# Editing a minibinder against the Grh/CP2 DB domain

A lone phenylalanine sits among the lysines of our site, with a glycine-rich loop on one side and a highly charged helix on the other. It belongs to the Grh/CP2 DB domain of human transcription factor CP2-like protein 1.

Here is the target: RLPPLQYVLCAATSPAVKLHEETLTYLNQGQSYEIRLLENRKLGDFQDLNTKYVKSIIRVVFHDRRLQYTEHQQLEGWRWSRPGDRILDIDIPLSVGILDPRASPTQLNAVEFLWDPAKRASAFIQVHCISTEFTPRKHGGEKGVPFRVQIDTFKQNENGEYTEHLHSASCQIKVFKPKGADRKQKTDREKMEKRTAQEKEKYQPSYETTILTECSPWPDVAYQVNSAPSPSYNGSPN

And here is our 64-residue starting binder: DDEEVLRITIGKYDVIVFKDGNEYEIQISDKEDLTNDWVYYVNSEEELIEALRSFREEVALEEQ

In silico complex, binder last:
Amino acid sequence: RLPPLQYVLCAATSPAVKLHEETLTYLNQGQSYEIRLLENRKLGDFQDLNTKYVKSIIRVVFHDRRLQYTEHQQLEGWRWSRPGDRILDIDIPLSVGILDPRASPTQLNAVEFLWDPAKRASAFIQVHCISTEFTPRKHGGEKGVPFRVQIDTFKQNENGEYTEHLHSASCQIKVFKPKGADRKQKTDREKMEKRTAQEKEKYQPSYETTILTECSPWPDVAYQVNSAPSPSYNGSPN
Amino acid sequence: DDEEVLRITIGKYDVIVFKDGNEYEIQISDKEDLTNDWVYYVNSEEELIEALRSFREEVALEEQ
Repeated sequence: RLPPLQYVLCAATSPAVKLHEETLTYLNQGQSYEIRLLENRKLGDFQDLNTKYVKSIIRVVFHDRRLQYTEHQQLEGWRWSRPGDRILDIDIPLSVGILDPRASPTQLNAVEFLWDPAKRASAFIQVHCISTEFTPRKHGGEKGVPFRVQIDTFKQNENGEYTEHLHSASCQIKVFKPKGADRKQKTDREKMEKRTAQEKEKYQPSYETTILTECSPWPDVAYQVNSAPSPSYNGSPN
Repeated sequence: DDEEVLRITIGKYDVIVFKDGNEYEIQISDKEDLTNDWVYYVNSEEELIEALRSFREEVALEEQ
């Protein structure tokens, strides 16, 4: 059975990913990327005026669940070290069919908007945080952490609030300094082309677009699980 | 502009370096497992030489 909605990030997937693993998509910092918003089944089949528009929230989050656990701490570090900068923006002039777009001043990694699934809609997004931003330096360099682009979509409840969950999906990305995603895609293809046919069978093909994969909605309330504090980290004031 | 300035092998790793203005991008990938890779940045030739030296030492220790 088809999900009610589908989201397509218009960026190619990496060929350097194992065959049965989730896709990985490289993005350039600050570049606008199109996300196409599609309806797979009619949402207005119930003839309810509250179903004409839906609200989608797009977030950039950590892929690694351990880092998701500390997301608030990492975001506060970003806010302190990069005042005035956002992690995720929506490029309103390029976007099509979206209404009331908002980039929350309190959630630097989230944007939201309304759209009509019966009409063409595209949101163009810009991710400003590179994957090496949140990794400790290791000998010889930093191994950048992957992020996820996650979209949660809601329709109106009986009170007119957009809180009735319809669909959620996400995909794995890594974010590079400008031009870096193109370089990485090219070198990955070069390395793959030099492999034998037997070796290539271990890896997945590169797709021209990234279809977001269905997932659970992102938690709205204190998603942090209380971790046992690490005494080695001096986060205690005073 | 965007240009590849170095391509070498250190142990099982391929190392490719691109220069863009004053910034160097260092791509490292494991020849035995292409998913084992990383990229990082340095801002001078001196930093690049030190990064490559440090990585070579790390690889030598891994091989012991």

All the structures and binding outcomes we discuss are computed, and none is measured. Each variant edits the running best, initially this starting binder, and is compared with it.

## 1. E25W/D33Y

We begin with two binder salt bridges, E25 to target R183 and D33 to target K18. With aromatics in both places, predicted affinity falls. W25 rests against target G180 and R183, while Y33 only grazes K18. The rings probably cannot repay the lost charge pairs.

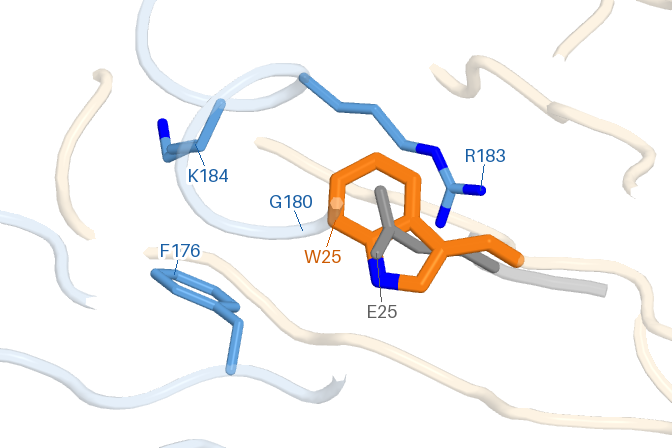
E25W beside target G180 and R183, with the old side chain gray, the new one orange and target residues blue. The close-ups each come from a single predicted structure, whose polar contacts are dashed; the text goes by what most predictions agree on, which may be fewer bonds.

## 2. R7H/D20Q

Binder R7 pairs with target E190, and D20 with target K179. Replacing both leaves predicted affinity about level. H7 finds no steady partner, while Q20 hydrogen-bonds to target R183. These bridges seem dispensable, but we keep the starting design.

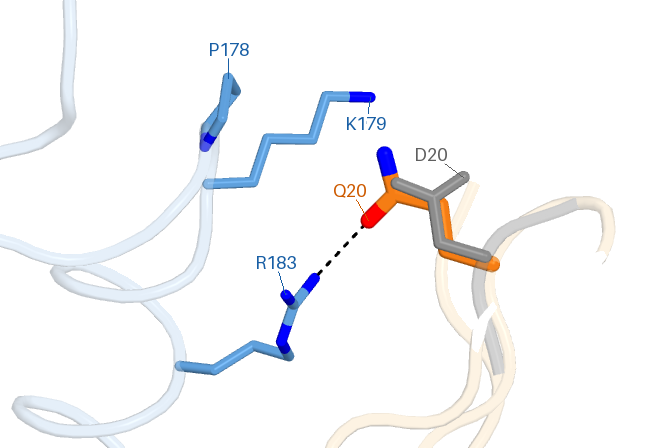
D20Q near target K179 and R183.

## 3. D37H/E58Q

Binder D37 forms a salt bridge with target K184, and E58 leans on target H139. This variant probably scores below the running best. H37 touches target Y26, K174 and K184, and Q58 bonds to the backbone of target G141. Losing the bridge may outweigh those gains.

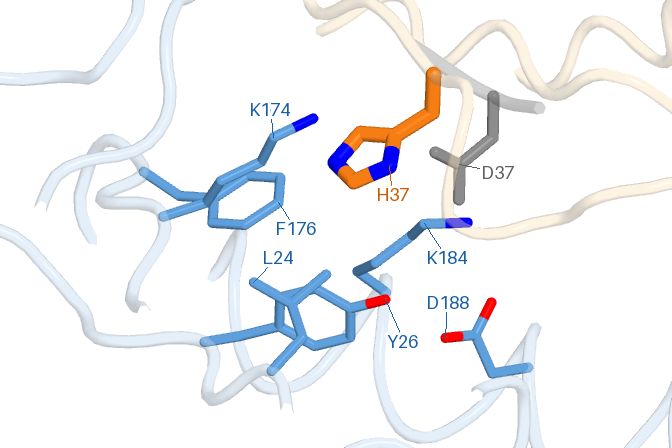
D37H among target Y26, K174 and K184.

## 4. L34Y/E58Y

In a binder loop, L34 nestles against target K191, R195 and Y203, while E58, on the binder's helix, meets target H139. The double tyrosine is probably inferior by the score. Y34 reaches target A16 and M192 but gives up Y203, possibly a poor trade, and Y58 makes little contact.

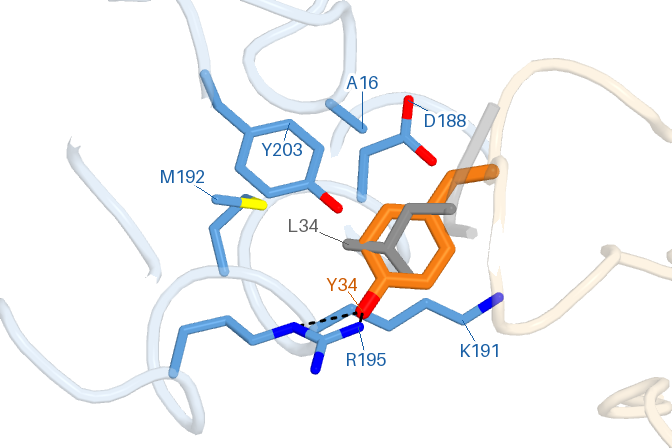
L34Y with target A16, M192 and Y203.

## 5. I28R/L34D

Binder I28 has no steady target contact, and L34 occupies the patch we just saw. With both charged, the design is predicted to bind worse. R28 stays unengaged, while D34 bridges to target K18 and R195. The patch may prefer a hydrocarbon, though R28 could also disturb the binder itself.

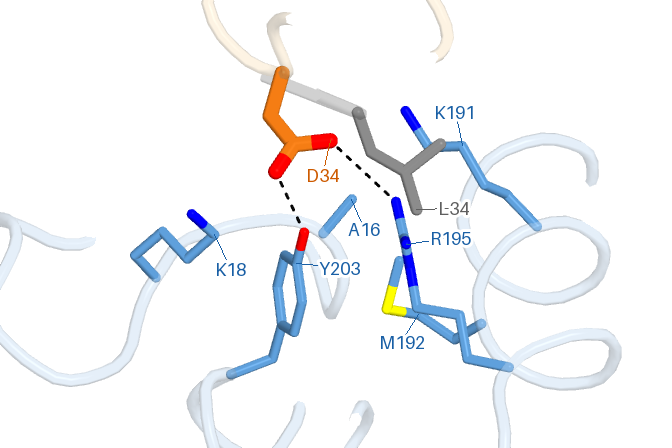
L34D facing target K18, R195 and Y203.

## 6. S29T/D37N/V39F

Now consider the binder's strands: S29 hydrogen-bonds to target K191, D37 pairs with target K184, and V39 touches target F176 and K184. Predicted affinity rises, and this becomes the running best.

F39 spreads across target S131, T132, G144 and F176, adding a backbone hydrogen bond to G144. N37 bonds to K184 without putting a negative charge near target D188, and T29 still touches K191. Fuller packing and less repulsion are both plausible, but we cannot separate them.

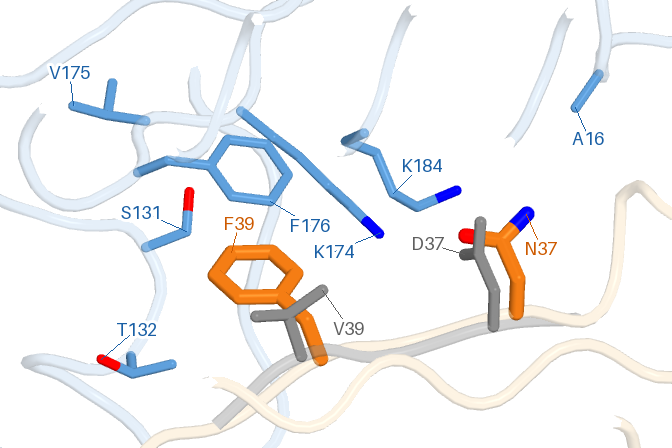
V39F and D37N with target S131, T132, F176 and K184.

## 7. T29D/N37D/F39V

Binder T29, against target K191, becomes aspartate, while N37 at target K184 and F39 at target F176 revert. The variant scores far below the running best. V39 loses target S131, T132 and G144. Both aspartates make salt bridges but lie near target D188, so repulsion may compound the lost packing.

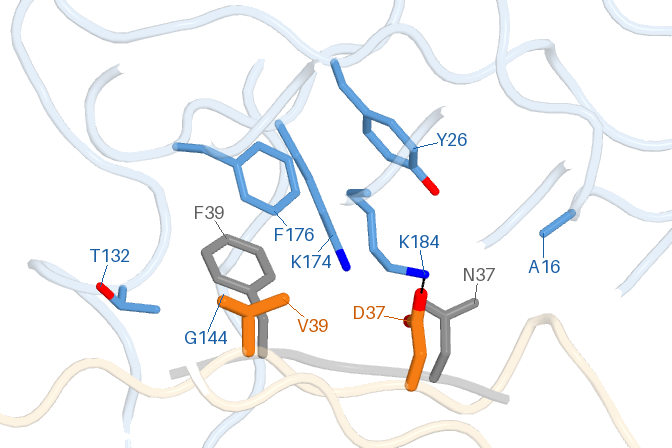
F39V and N37D beside target T132, G144, F176 and K184.

## 8. Q27D/V42I

Binder Q27 lies along target K184 and hydrogen-bonds to T187, whereas V42 just brushes target G140. Predicted affinity is lower. I42 settles against G140, but D27 loses T187 and hardly reaches K184. Aspartate is perhaps too short here, however suitable its charge looks.

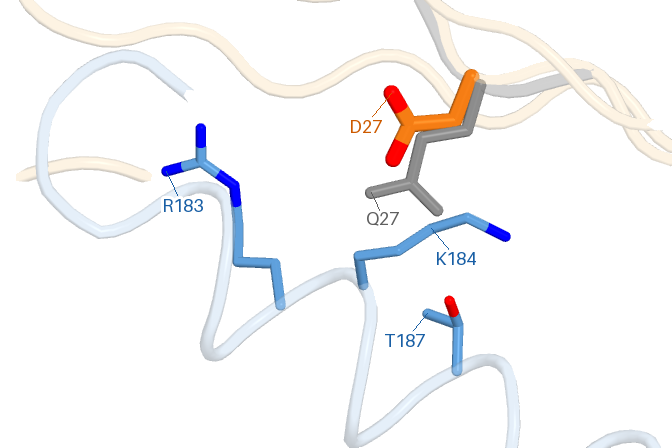
Q27D near target K184 and T187.

## 9. D14Q/F18D

Binder D14 pairs with target K191, and F18 covers target R183 and T187. Predicted affinity falls steeply. Q14 keeps a hydrogen bond to K191, and D18 bridges to R183 but leaves T187. A charge pair may be a poor substitute for a broad ring, although both edits could contribute.

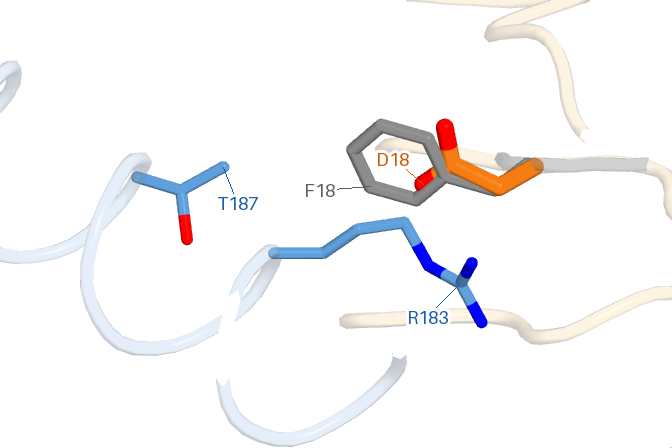
F18D against target R183 and T187.

## 10. R7Y/Y40T

Binder R7 bridges to target E190 but sits near the like charges of K191 and K194. Binder Y40 lies on target G141 and E142. The variant scores about the same and is set aside. Y7 hydrogen-bonds to K191 and T40 to the E142 backbone, perhaps an even exchange.

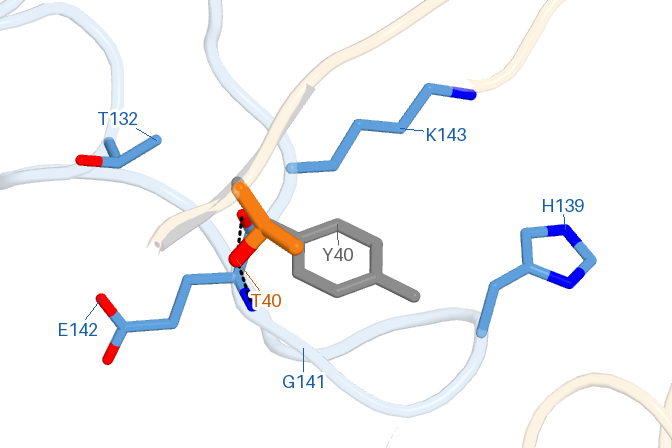
Y40T alongside target G141 and E142.

## 11. D14E/A51S

We return to binder D14, paired with target K191, and add A51, which skims target H139 and G140. Predicted affinity is slightly higher, so both edits carry forward. E14 keeps the bridge and also lies against K191, while S51 scarcely meets the target. Glutamate's extra carbon may supply the gain.

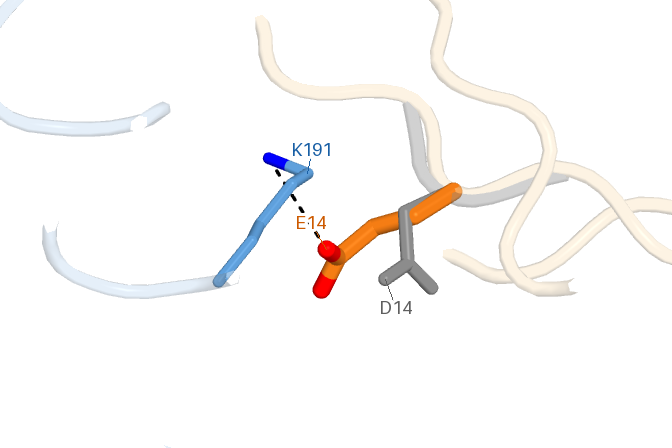
D14E next to target K191.

## 12. F18G/K31Q/Y41W

Binder F18 covers target R183 and T187, K31 makes a backbone hydrogen bond with target R195, and Y41 bonds to the backbone of target K177. This variant is predicted to bind far worse. No reliable binding arrangement emerges, so contacts cannot tell us why. In general, glycine removes packing and can destabilize a strand.

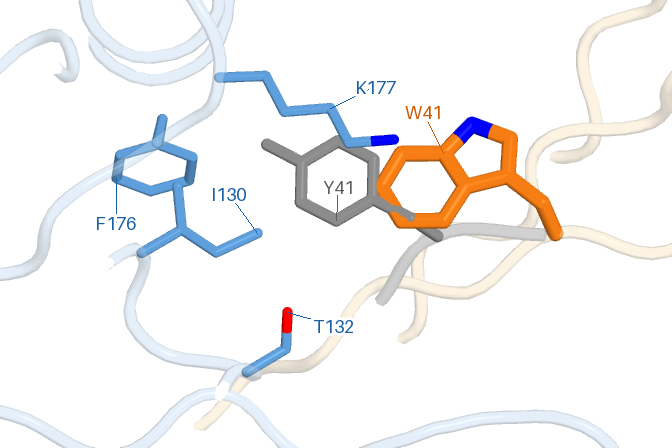
Y41W with target I130, T132 and K177.

## 13. T35W/Y40T

Binder T35 touches target V17, K18 and Y203, and Y40 rests on target G140 and G141. The pair of edits is inferior by the score. W35 loses Y203, and T40 again bonds to the backbone of target E142. Since variant 10 tolerates Y40T, suspicion falls on tryptophan's bulk, without proof.

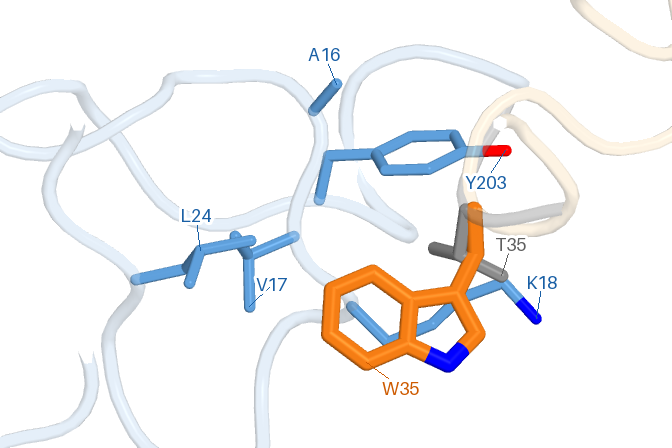
T35W near target V17, K18 and Y203.

## 14. T29E/L34Y

Binder T29 and L34 share target K191, and the leucine also contacts target M192, R195 and Y203. Predicted affinity is far lower. E29 bridges to K191 but approaches target D188, while Y34 shifts toward target A16, V17 and K18. Repulsion and a displaced loop are both plausible causes.

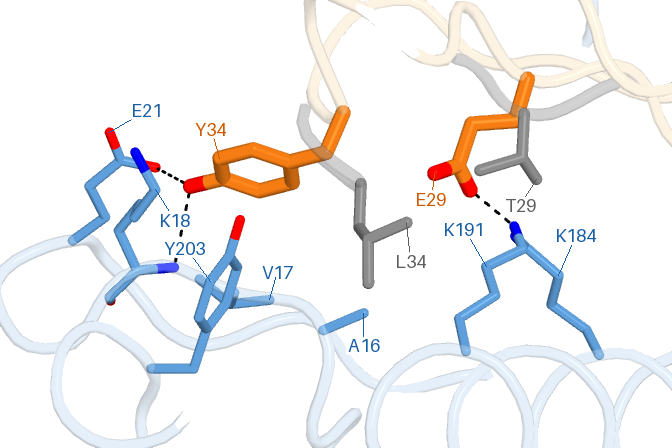
L34Y and T29E among target A16, K18, K191 and Y203.

## 15. K31E/N37H

Binder K31 has its backbone bond with target R195, and N37 bonds to target K184. Predicted affinity hardly moves, and the running best stays. E31 bridges to target K191 and R195, and H37 bonds to target Y26 and K184. Binder I16 and F18 lose target T187, however, which may cancel the gains.

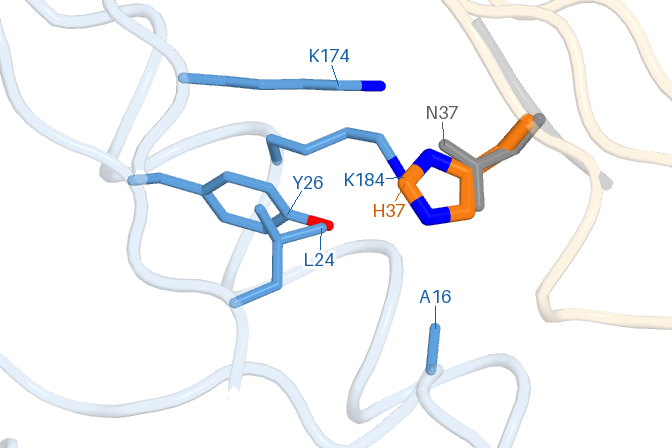
N37H beside target Y26 and K184.

## 16. T35W/N37D/E58N

Binder T35 contacts target V17, K18 and Y203, N37 bonds to target K184, and E58 now only grazes the glycine-rich loop. The variant scores below the running best. W35 gains target E21 but loses Y203, D37 brings its charge back near target D188, and N58 has no steady partner. The first two changes echo earlier losses and may both matter.

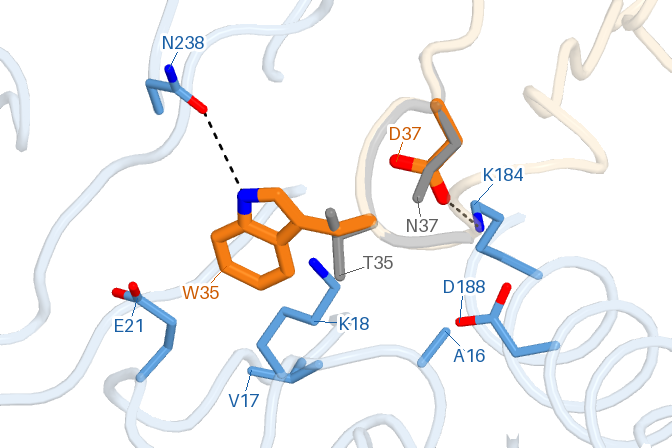
T35W and N37D with target K18, E21, K184 and D188.

## 17. D33I/S54L

These are light contacts: binder D33 brushes target K18 and Y203, and S54 brushes target G140. Predicted affinity falls. L54 reaches target H139, but I33 holds nothing, and neighboring binder L34 loses its backbone bond to Y203. The aspartate may help shape this binder loop.

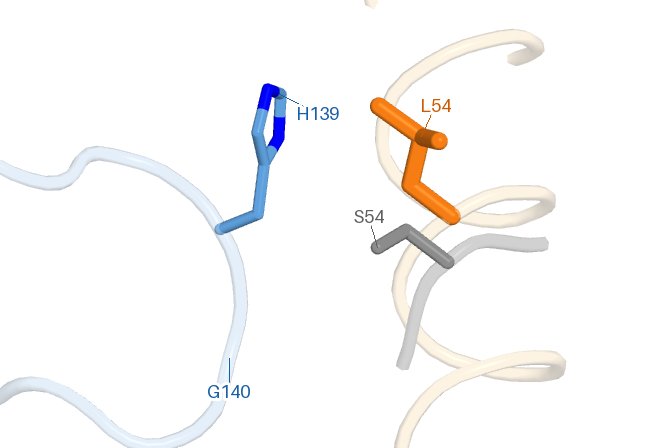
S54L near target H139 and G140.

## 18. L34W/F39I

Binder L34 sits against target K191, M192, R195 and Y203, while F39 spans target S131, T132, G144 and F176. The result is far inferior by the score. W34 touches more residues but loses R195, and I39 reaches only target F176 and K184, just as valine does. One side chain may be too large and the other too small.

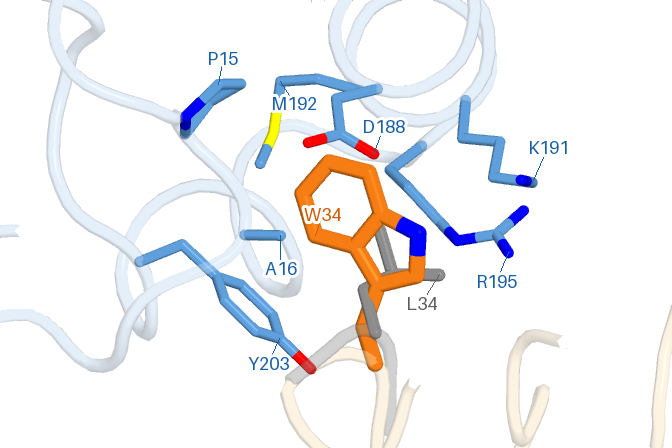
L34W among target A16, K191, M192 and Y203.

## 19. K31M/T35S

Binder K31 makes its backbone bond with target R195, and T35 touches target V17, K18 and Y203. The variant is predicted to bind slightly better and becomes the running best. M31 lies against target K191, S35 keeps only K18, and binder F39 recovers a backbone bond to target G144 that had lapsed. Removing a positive charge near the basic helix may help, though variant 15 does so without a net gain.

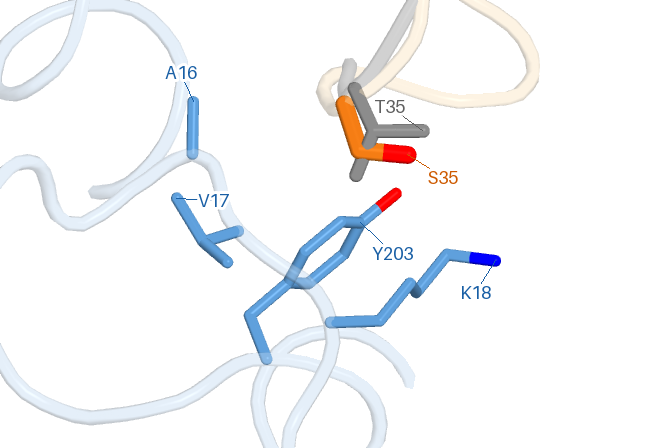
T35S beside target V17, K18 and Y203.

## What this target wants

Our overall best carries D14E/S29T/K31M/T35S/D37N/V39F/A51S and scores far above the start, with a confidently predicted interface.

Here is its sequence: DDEEVLRITIGKYEVIVFKDGNEYEIQITDMEDLSNNWFYYVNSEEELIESLRSFREEVALEEQ

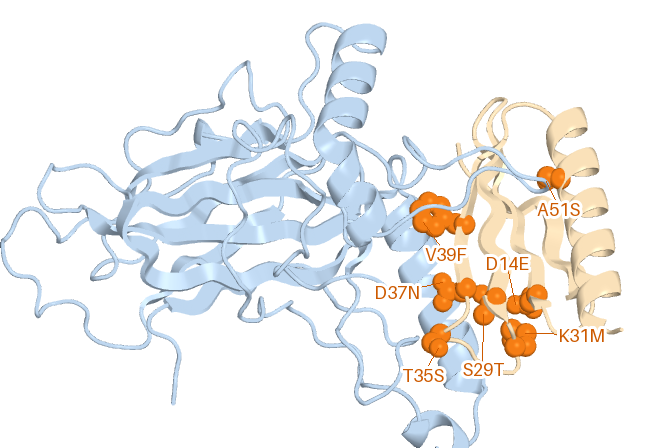
The final complex, with the target pale blue, the binder pale orange and side chains that differ from the start as orange spheres.

So what should we take away? The predictions favor a binder strand rich in aromatics: phenylalanine at 39 against target F176 and G144, followed by tyrosines that bond to the target backbone, although 40 seems to accept threonine. Along the target helix, they favor binder phenylalanine at 18, glutamine at 27 and leucine at 34, with a small side chain at 35.

Around that packing, they favor keeping acids at binder 14, 25 and 33, facing target K191, R183 and K18 respectively. Near target D188, they prefer neutral polar residues at binder 29 and 37, even with lysines close by.

The edits to avoid, by these predictions, are acids at binder 29 and 37, aspartate at 27 or 34, large rings at 34 or 35, and removal of the rings at 18 or 39. Because every variant combines edits, each of these preferences remains an inference.